# Fitting an antibody to a basic, partly hydrophobic site on GAR1

Lysine and arginine pose a double problem for a binder: their charged tips need water or polar partners, while their long stems can rest against nonpolar groups. This site on GAR1, an H/ACA ribonucleoprotein complex subunit from Methanohalophilus, mixed such residues with hydrophobic side chains and exposed backbone.

Target sequence: MKRLGTVSSIDGQGKLVIRAAEGLTSGSLKDLPRIGSVVMDQKVKRIGKVSSVIGPVSSPYVVVKVAKSVSFSELKACVNQKLYVK

Starting antibody Fv: VH: QVQLQESGPGLVKPSETLSLTCTVSGYSISSVFFWGWIRQPPGKGLEWIGSIQVGVGTYYNPSLKTRVTISVDTSKNQFSLKLSSVTAADTAVYYCARGGVESGGMFLLSLSAFGIWGQGTMVTVSS VL: QSALTQPPSASGSPGQSVTISCTGTSSDIGDYDDVSWYQQHPGKAPKLMIYEVSKRPSGVPDRFSGSKSGNTASLTVSGLQAEDEADYYCSSDYDTTILVFGGGTKLTVL

Co-folded model of the target and the binder:
Amino acid sequence: MKRLGTVSSIDGQGKLVIRAAEGLTSGSLKDLPRIGSVVMDQKVKRIGKVSSVIGPVSSPYVVVKVAKSVSFSELKACVNQKLYVK
Amino acid sequence: QVQLQESGPGLVKPSETLSLTCTVSGYSISSVFFWGWIRQPPGKGLEWIGSIQVGVGTYYNPSLKTRVTISVDTSKNQFSLKLSSVTAADTAVYYCARGGVESGGMFLLSLSAFGIWGQGTMVTVSS
Amino acid sequence: QSALTQPPSASGSPGQSVTISCTGTSSDIGDYDDVSWYQQHPGKAPKLMIYEVSKRPSGVPDRFSGSKSGNTASLTVSGLQAEDEADYYCSSDYDTTILVFGGGTKLTVL
Repeated sequence: MKRLGTVSSIDGQGKLVIRAAEGLTSGSLKDLPRIGSVVMDQKVKRIGKVSSVIGPVSSPYVVVKVAKSVSFSELKACVNQKLYVK
Repeated sequence: QVQLQESGPGLVKPSETLSLTCTVSGYSISSVFFWGWIRQPPGKGLEWIGSIQVGVGTYYNPSLKTRVTISVDTSKNQFSLKLSSVTAADTAVYYCARGGVESGGMFLLSLSAFGIWGQGTMVTVSS
Repeated sequence: QSALTQPPSASGSPGQSVTISCTGTSSDIGDYDDVSWYQQHPGKAPKLMIYEVSKRPSGVPDRFSGSKSGNTASLTVSGLQAEDEADYYCSSDYDTTILVFGGGTKLTVL
């Protein structure tokens, strides 16, 4: 599991906005997460999938479309937590 | 100014491979953006074929996936489409496009947002 | 078959507002959150008018606006002008990795 980053917020459509880990922001294309990558928490629970990447190349934010199985209370608990991709 | 231009044969025989190239000028194809192919049969709607993000991977329309290859030549700043085993149903205008949006030094990388398009090229599949 | 349904036509008089809908075919299909809208004049390539439901690319006038409610996205063209007569397509991702277009709407300016 590779660290994706820390959840910064929940957007108006219920997606997670993640401030990317520093290793992800080297400016290399191979450090960007693939759209559709499965996103997990520390317990390897599936949270959702990468839906977009936004911001400047040096400081990207990753947007995650949350799986329908994740409740709103679980979603709110993700804020300020580390998330991962496989 | 970023420009995309499709090139390739306008006529392809049934069962053969359709092959198109998109030449990108004014911007590096090795950027973070997506490079996509979209087609439009005469008088009909748009159909996404696939997209490539250089150094990251490819995405294909499931209905075409077994017949489609999208590739990149970074030295020529070009990306290409091959569609095998064509039939008359593959007759369409073929567009190349850049996926993602850039505004004010910020970018969005999304499969659904094609901000820059080529002019399109008509490909006819006929005996 | 398209997963996004648009009305085949819409019309309005100059200066009026027209709204074009784009609806997912089932609540069990993936969430259509990243909606884009394209304008296409005859013989021309599509032009991106709206992305991420409601955002306008640089150079697109603010009389074009987008919104979403439930499984339906809407493009509203206010202050309708003759050059707005065109075909309009919505698009969205399905299951994050598949791009789908709507069937298109022909907008006529009366």

All structures and binding outcomes here came from computation, and none was measured. The prefixes H: and L: mark the antibody's heavy and light chains, and unprefixed residues belong to the target. Numbering runs sequentially along each chain.

In the starting model, CDR-H3 lay along target residues V53 to V57, CDR-H2 met R34 and I35, and the light chain faced K15, K49 and K65. Each variant was built on, and compared with, the best design so far, called the reference.

## 1. L:S27R

Versus the reference, L:S27R was predicted to bind far worse. The CDR-L1 serine had only grazed K68, and with arginine the complex could not be modelled reliably. A long cation beside a lysine may have been repelled, although no dependable structure could confirm this.

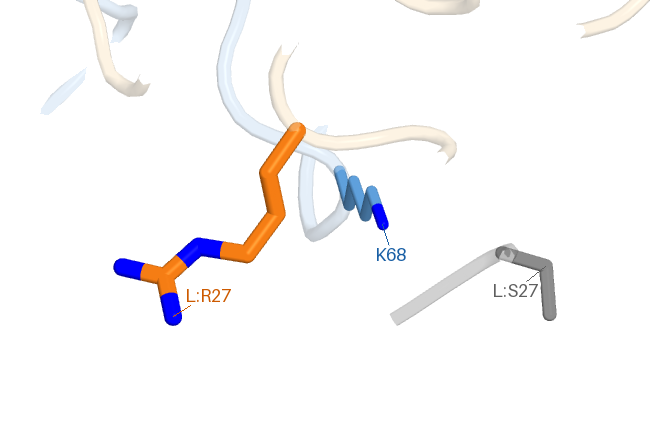
L:S27R near K68, with the variant overlaid on the earlier pose, the old side chain gray, the new one orange and the target blue. Here and below, any dashes link polar atoms that lie close in one sampled model; some don't hold up in repeat predictions, and the text doesn't count them.

## 2. L:V53T

For L:V53T, predicted binding moved in neither direction. Valine and the similarly shaped threonine both just brushed Q13 from CDR-L2, so the added hydroxyl apparently had little to do. Elsewhere, H:F107 lost contact with I54, and L:D31 lost its backbone hydrogen bond to K65.

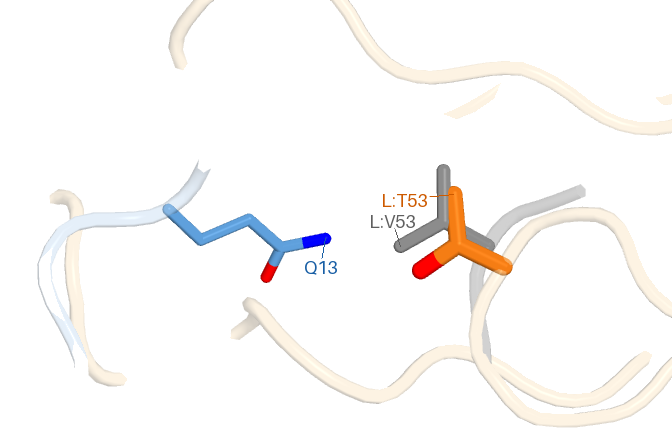
L:V53T beside target Q13.

## 3. H:T58E

In the prediction, H:T58E may well have bound as tightly as the reference. This CDR-H2 position made a backbone hydrogen bond to R34 with either residue. Glutamate can pair with arginine, but no salt bridge appeared.

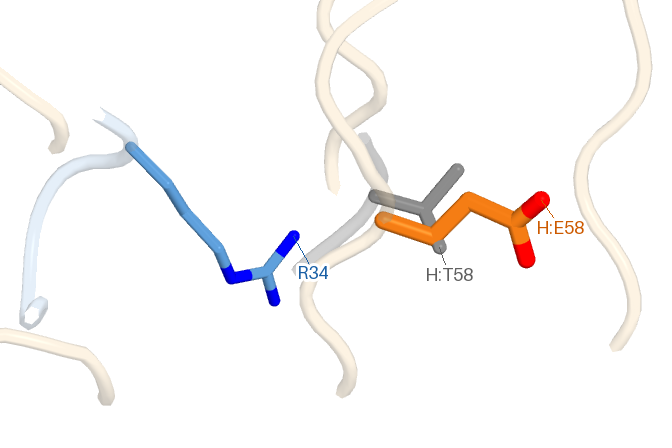
H:T58E beside target R34.

## 4. L:T96V

L:T96V was predicted to bind better than the reference. In CDR-L3, threonine had rested against K49 and S51, and valine kept those contacts while also reaching K65. Exchanging a hydroxyl for a methyl plausibly suited the nonpolar lysine stems. Although L:D34 lost its salt bridge to K15, this variant became the reference.

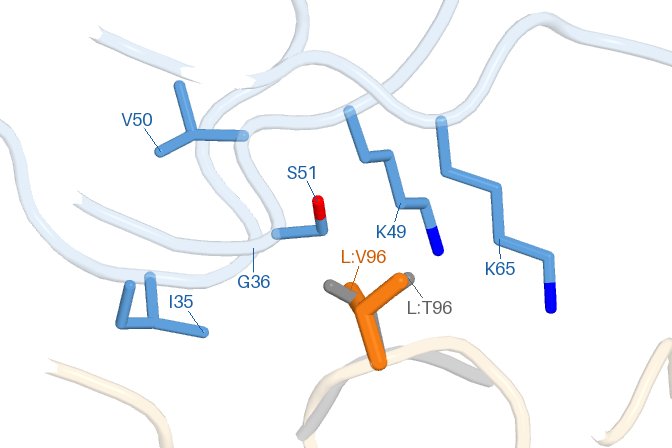
L:T96V among target residues including K49, S51 and K65.

## 5. H:Y59F and L:D31L

Together, H:Y59F and L:D31L sent predicted binding sharply downward. In CDR-H2, H:Y59 had lain against R34 and I35 and hydrogen-bonded to the I35 backbone, while L:D31 in CDR-L1 had made a backbone hydrogen bond to K65. The variant yielded no trustworthy binding geometry. Losing the tyrosine hydroxyl or an acid near lysines could each have been costly, but the effects could not be separated.

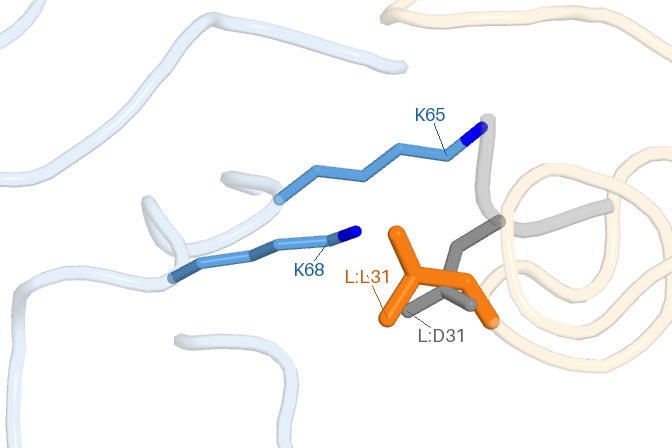
L:D31L near target K65 and K68.

## 6. L:D33E and L:D95P

The variant carrying L:D33E and L:D95P was expected to bind less tightly than the reference. L:D33 in CDR-L1 had formed salt bridges with K15 and K65. The longer glutamate kept the K65 bridge but merely leaned on K15, which paired with L:D34 instead. In CDR-L3, proline gave up the salt bridge from L:D95 to K49 and made no lasting contact. Lost charge pairing was a plausible cause, as was proline's restriction of the loop.

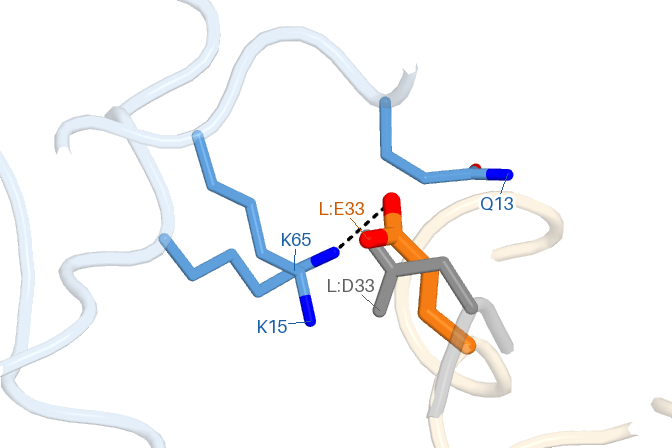
L:D33E with target Q13, K15 and K65.

## 7. H:M106D and L:D93V

Against the reference, H:M106D with L:D93V was modelled as binding worse. The CDR-H3 methionine had covered G55 and P56, whereas aspartate met only G55, a neighbor with no charge to complement it. Position L:93 in CDR-L3 had no persistent target contact either way.

L:D31 and L:Y32 came to rest against K65, but the L:D31 backbone hydrogen bond to it disappeared, as did the L:D33 bridge to K15 and the H:L108 contact with I54. Either mutation could have driven these scattered changes.

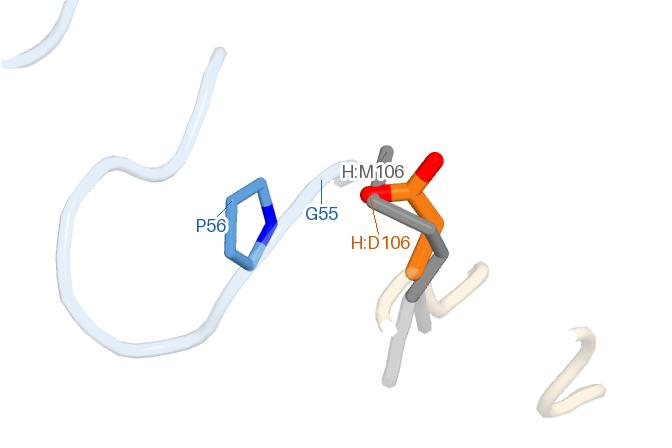
H:M106D beside target G55 and P56.

## 8. H:G57D and L:D33G

With H:G57D and L:D33G, predicted binding went down. The new CDR-H2 aspartate formed a salt bridge with R34, which glycine had hardly reached, but R34 lost its contacts with H:T58 and H:Y59. Glycine at L:33 surrendered the bridges to K15 and K65 and only skimmed Q13. L:Y32 gained contact with Q13 and a backbone hydrogen bond to K15. The new interactions apparently did not repay those lost.

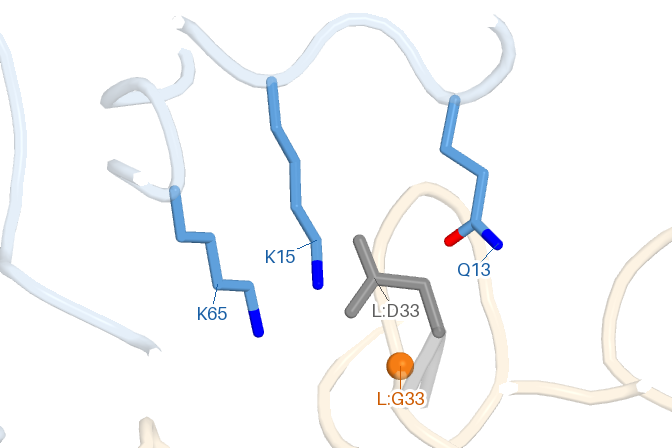
L:D33G with target Q13, K15 and K65.

## 9. H:M106V

Taken alone, H:M106V may well have matched the reference in predicted affinity. Valine kept the G55 contact and lost P56, just as aspartate had. Losing P56 was therefore unlikely to explain variant 7 by itself, leaving the introduced charge or the accompanying L:D93V as candidates.

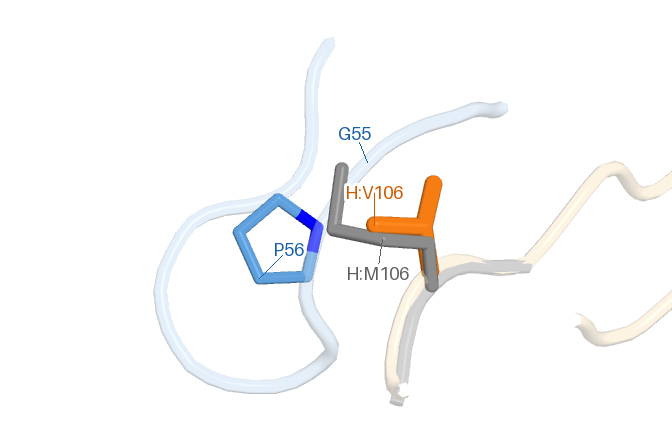
H:M106V beside target G55 and P56.

## 10. H:T58D

H:T58D was predicted to bind about as well as the reference. Like threonine and glutamate, aspartate kept the backbone hydrogen bond to R34, suggesting that side-chain identity mattered little among these residues. In the light chain, L:D31 traded its backbone hydrogen bond to K65 for a salt bridge, and L:D33 lost its bridge to K15.

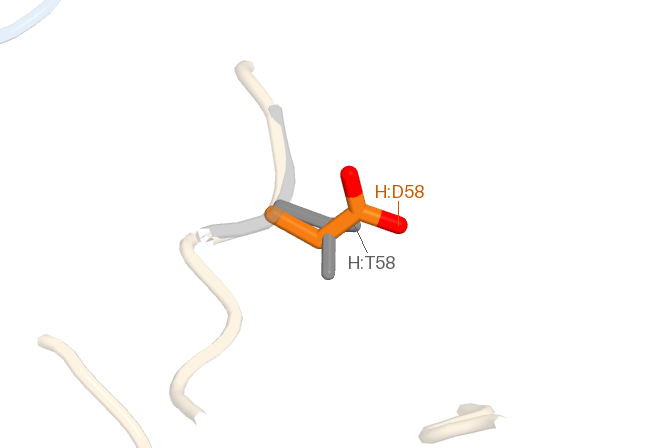
H:T58D, with no target residue close enough to be drawn.

## 11. L:V53M

L:V53M left computed binding essentially level. Methionine did not hold even the faint Q13 contact that valine had made. As with threonine, this position at the rim seemed to contribute little.

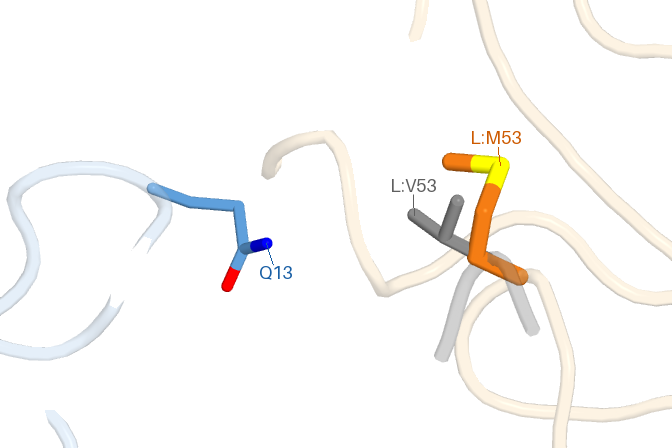
L:V53M near target Q13.

## 12. L:I29D

On its own, L:I29D may well have bound more tightly than the reference, according to the prediction. Neither isoleucine nor aspartate at this CDR-L1 position held a target contact, so the contacts did not explain the gain. Longer-range attraction to the lysines or a change in loop shape was possible. This variant became the reference, retaining L:T96V.

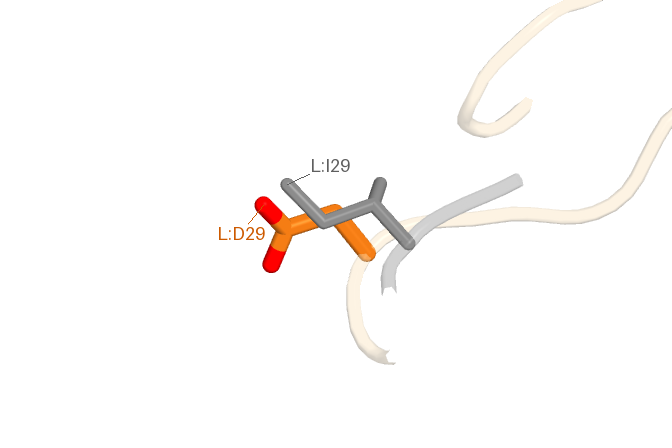
L:I29D, with no target residue near enough to be shown.

## 13. H:Y59L and L:D31V

Versus the reference, H:Y59L with L:D31V was predicted to bind worse. Leucine lost the tyrosine's packing against R34 and I35 and its hydrogen bond to the I35 backbone. H:T58 also let go of R34. Position L:31 was only marginally in touch with K65 before and after. The visible damage thus centered on CDR-H2, although removing the light-chain charge may also have counted.

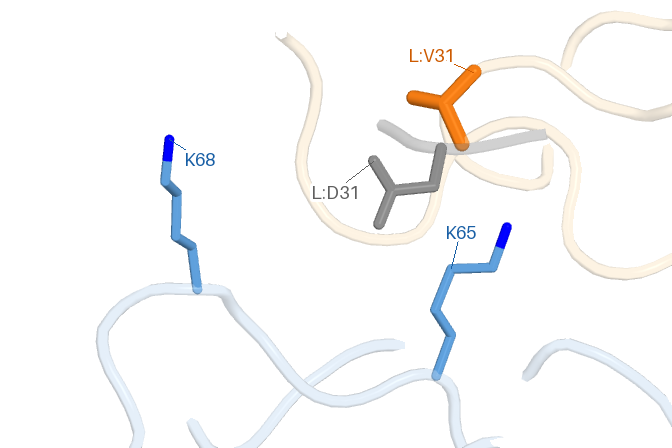
L:D31V near target K65 and K68.

## 14. H:V32F and H:G105L

For H:V32F with H:G105L, predicted binding showed no clear shift. In CDR-H1, phenylalanine extended valine's contact with target L29 to L32 and V57. In CDR-H3, glycine had skimmed P56, and leucine lightly touched G55 as well. The added hydrophobic bulk was accommodated, but broader contact brought no evident benefit.

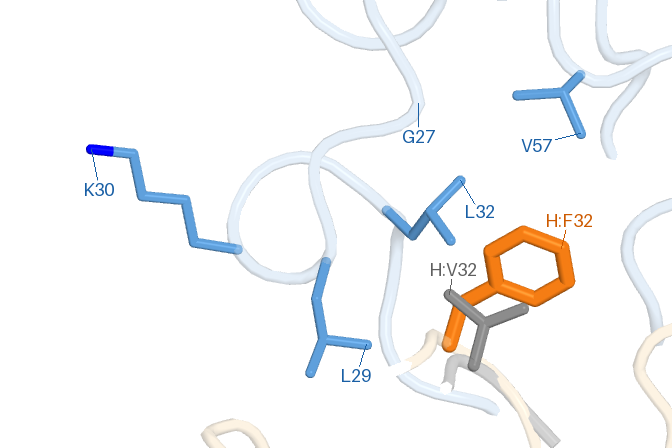
H:V32F among target residues including L29, L32 and V57.

## 15. H:F34A and L:V53N

The variant combining H:F34A and L:V53N may well have exceeded the reference in predicted affinity. Alanine in CDR-H1 gave up the phenylalanine's contact with I35. However, H:Q53 in CDR-H2 gained hydrogen bonds to the backbone of P33 and I35, and H:L109 in CDR-H3 settled against I35. Asparagine at L:53 only brushed Q13, as valine had.

Removing the ring may have made room for its neighbors, though neither mutation was tested separately. Both were carried into the new reference.

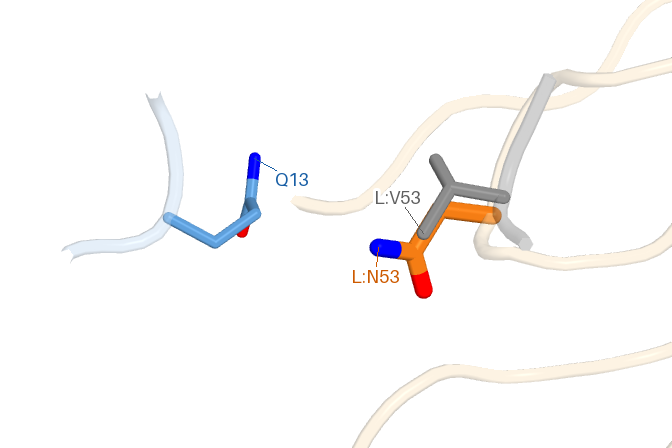
L:V53N beside target Q13.

## 16. H:M106V

On this reference, H:M106V was predicted to bind about equally well. Valine again kept G55 and lost P56, reinforcing the inference that methionine's extra reach was dispensable. The mutation was not retained.

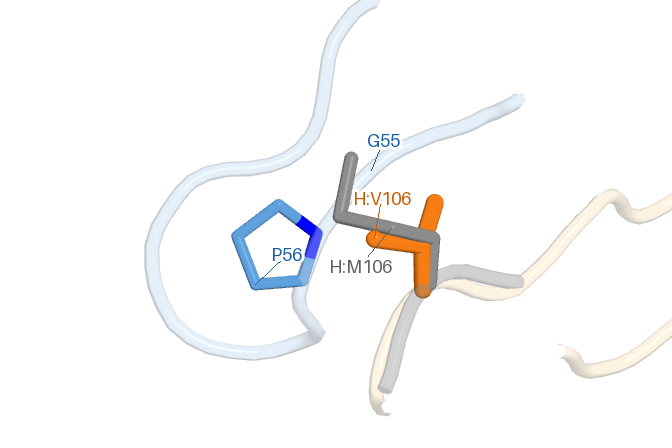
H:M106V with target G55 and P56.

## What the predictions favored at this site

The best design was variant 15, carrying L:T96V, L:I29D, H:F34A and L:V53N. It was predicted to bind far better than the starting antibody, and its interface was modelled with confidence.

Final sequence: VH: QVQLQESGPGLVKPSETLSLTCTVSGYSISSVFAWGWIRQPPGKGLEWIGSIQVGVGTYYNPSLKTRVTISVDTSKNQFSLKLSSVTAADTAVYYCARGGVESGGMFLLSLSAFGIWGQGTMVTVSS VL: QSALTQPPSASGSPGQSVTISCTGTSSDDGDYDDVSWYQQHPGKAPKLMIYENSKRPSGVPDRFSGSKSGNTASLTVSGLQAEDEADYYCSSDYDVTILVFGGGTKLTVL

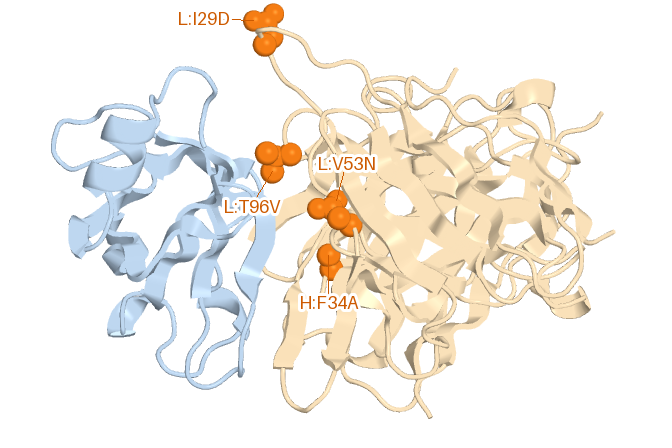
The final complex, with the target pale blue, the antibody pale orange and side chains that differ from the start as orange spheres.

Along V53 to V57, the models paired the target with hydrophobic CDR-H3 residues. H:F107, H:L108 and H:L109 covered this stretch, with main-chain hydrogen bonds from H:F107 to G55 and from H:L109 to V53. These residues were never mutated, so their importance was inferred from structure. H:106 accepted methionine or valine.

Around P33, R34 and I35, the predictions favored hydrogen bonding combined with close packing. H:Q53 and H:Y59 bonded to the target backbone, H:V56 and H:T58 held R34, and H:L109 and H:L111 lay against I35. A small residue at H:34 accompanied this arrangement.

At the lysines, they favored aspartates: L:D31 for K65, L:D33 and L:D34 for K15, L:D95 for K49, and L:D29 without direct contact. A compact nonpolar valine at L:96 suited the surface formed by K49, S51 and K65.

The clearest single change to avoid was arginine at L:27, near K68. Variants that replaced H:Y59 or L:D31, L:D33, L:D93 or L:D95, or put an acid at H:57 or H:106, also had weaker predicted binding, though always as paired mutations. Extra bulk at H:32 and H:105, or an acid at H:58, offered no predicted advantage.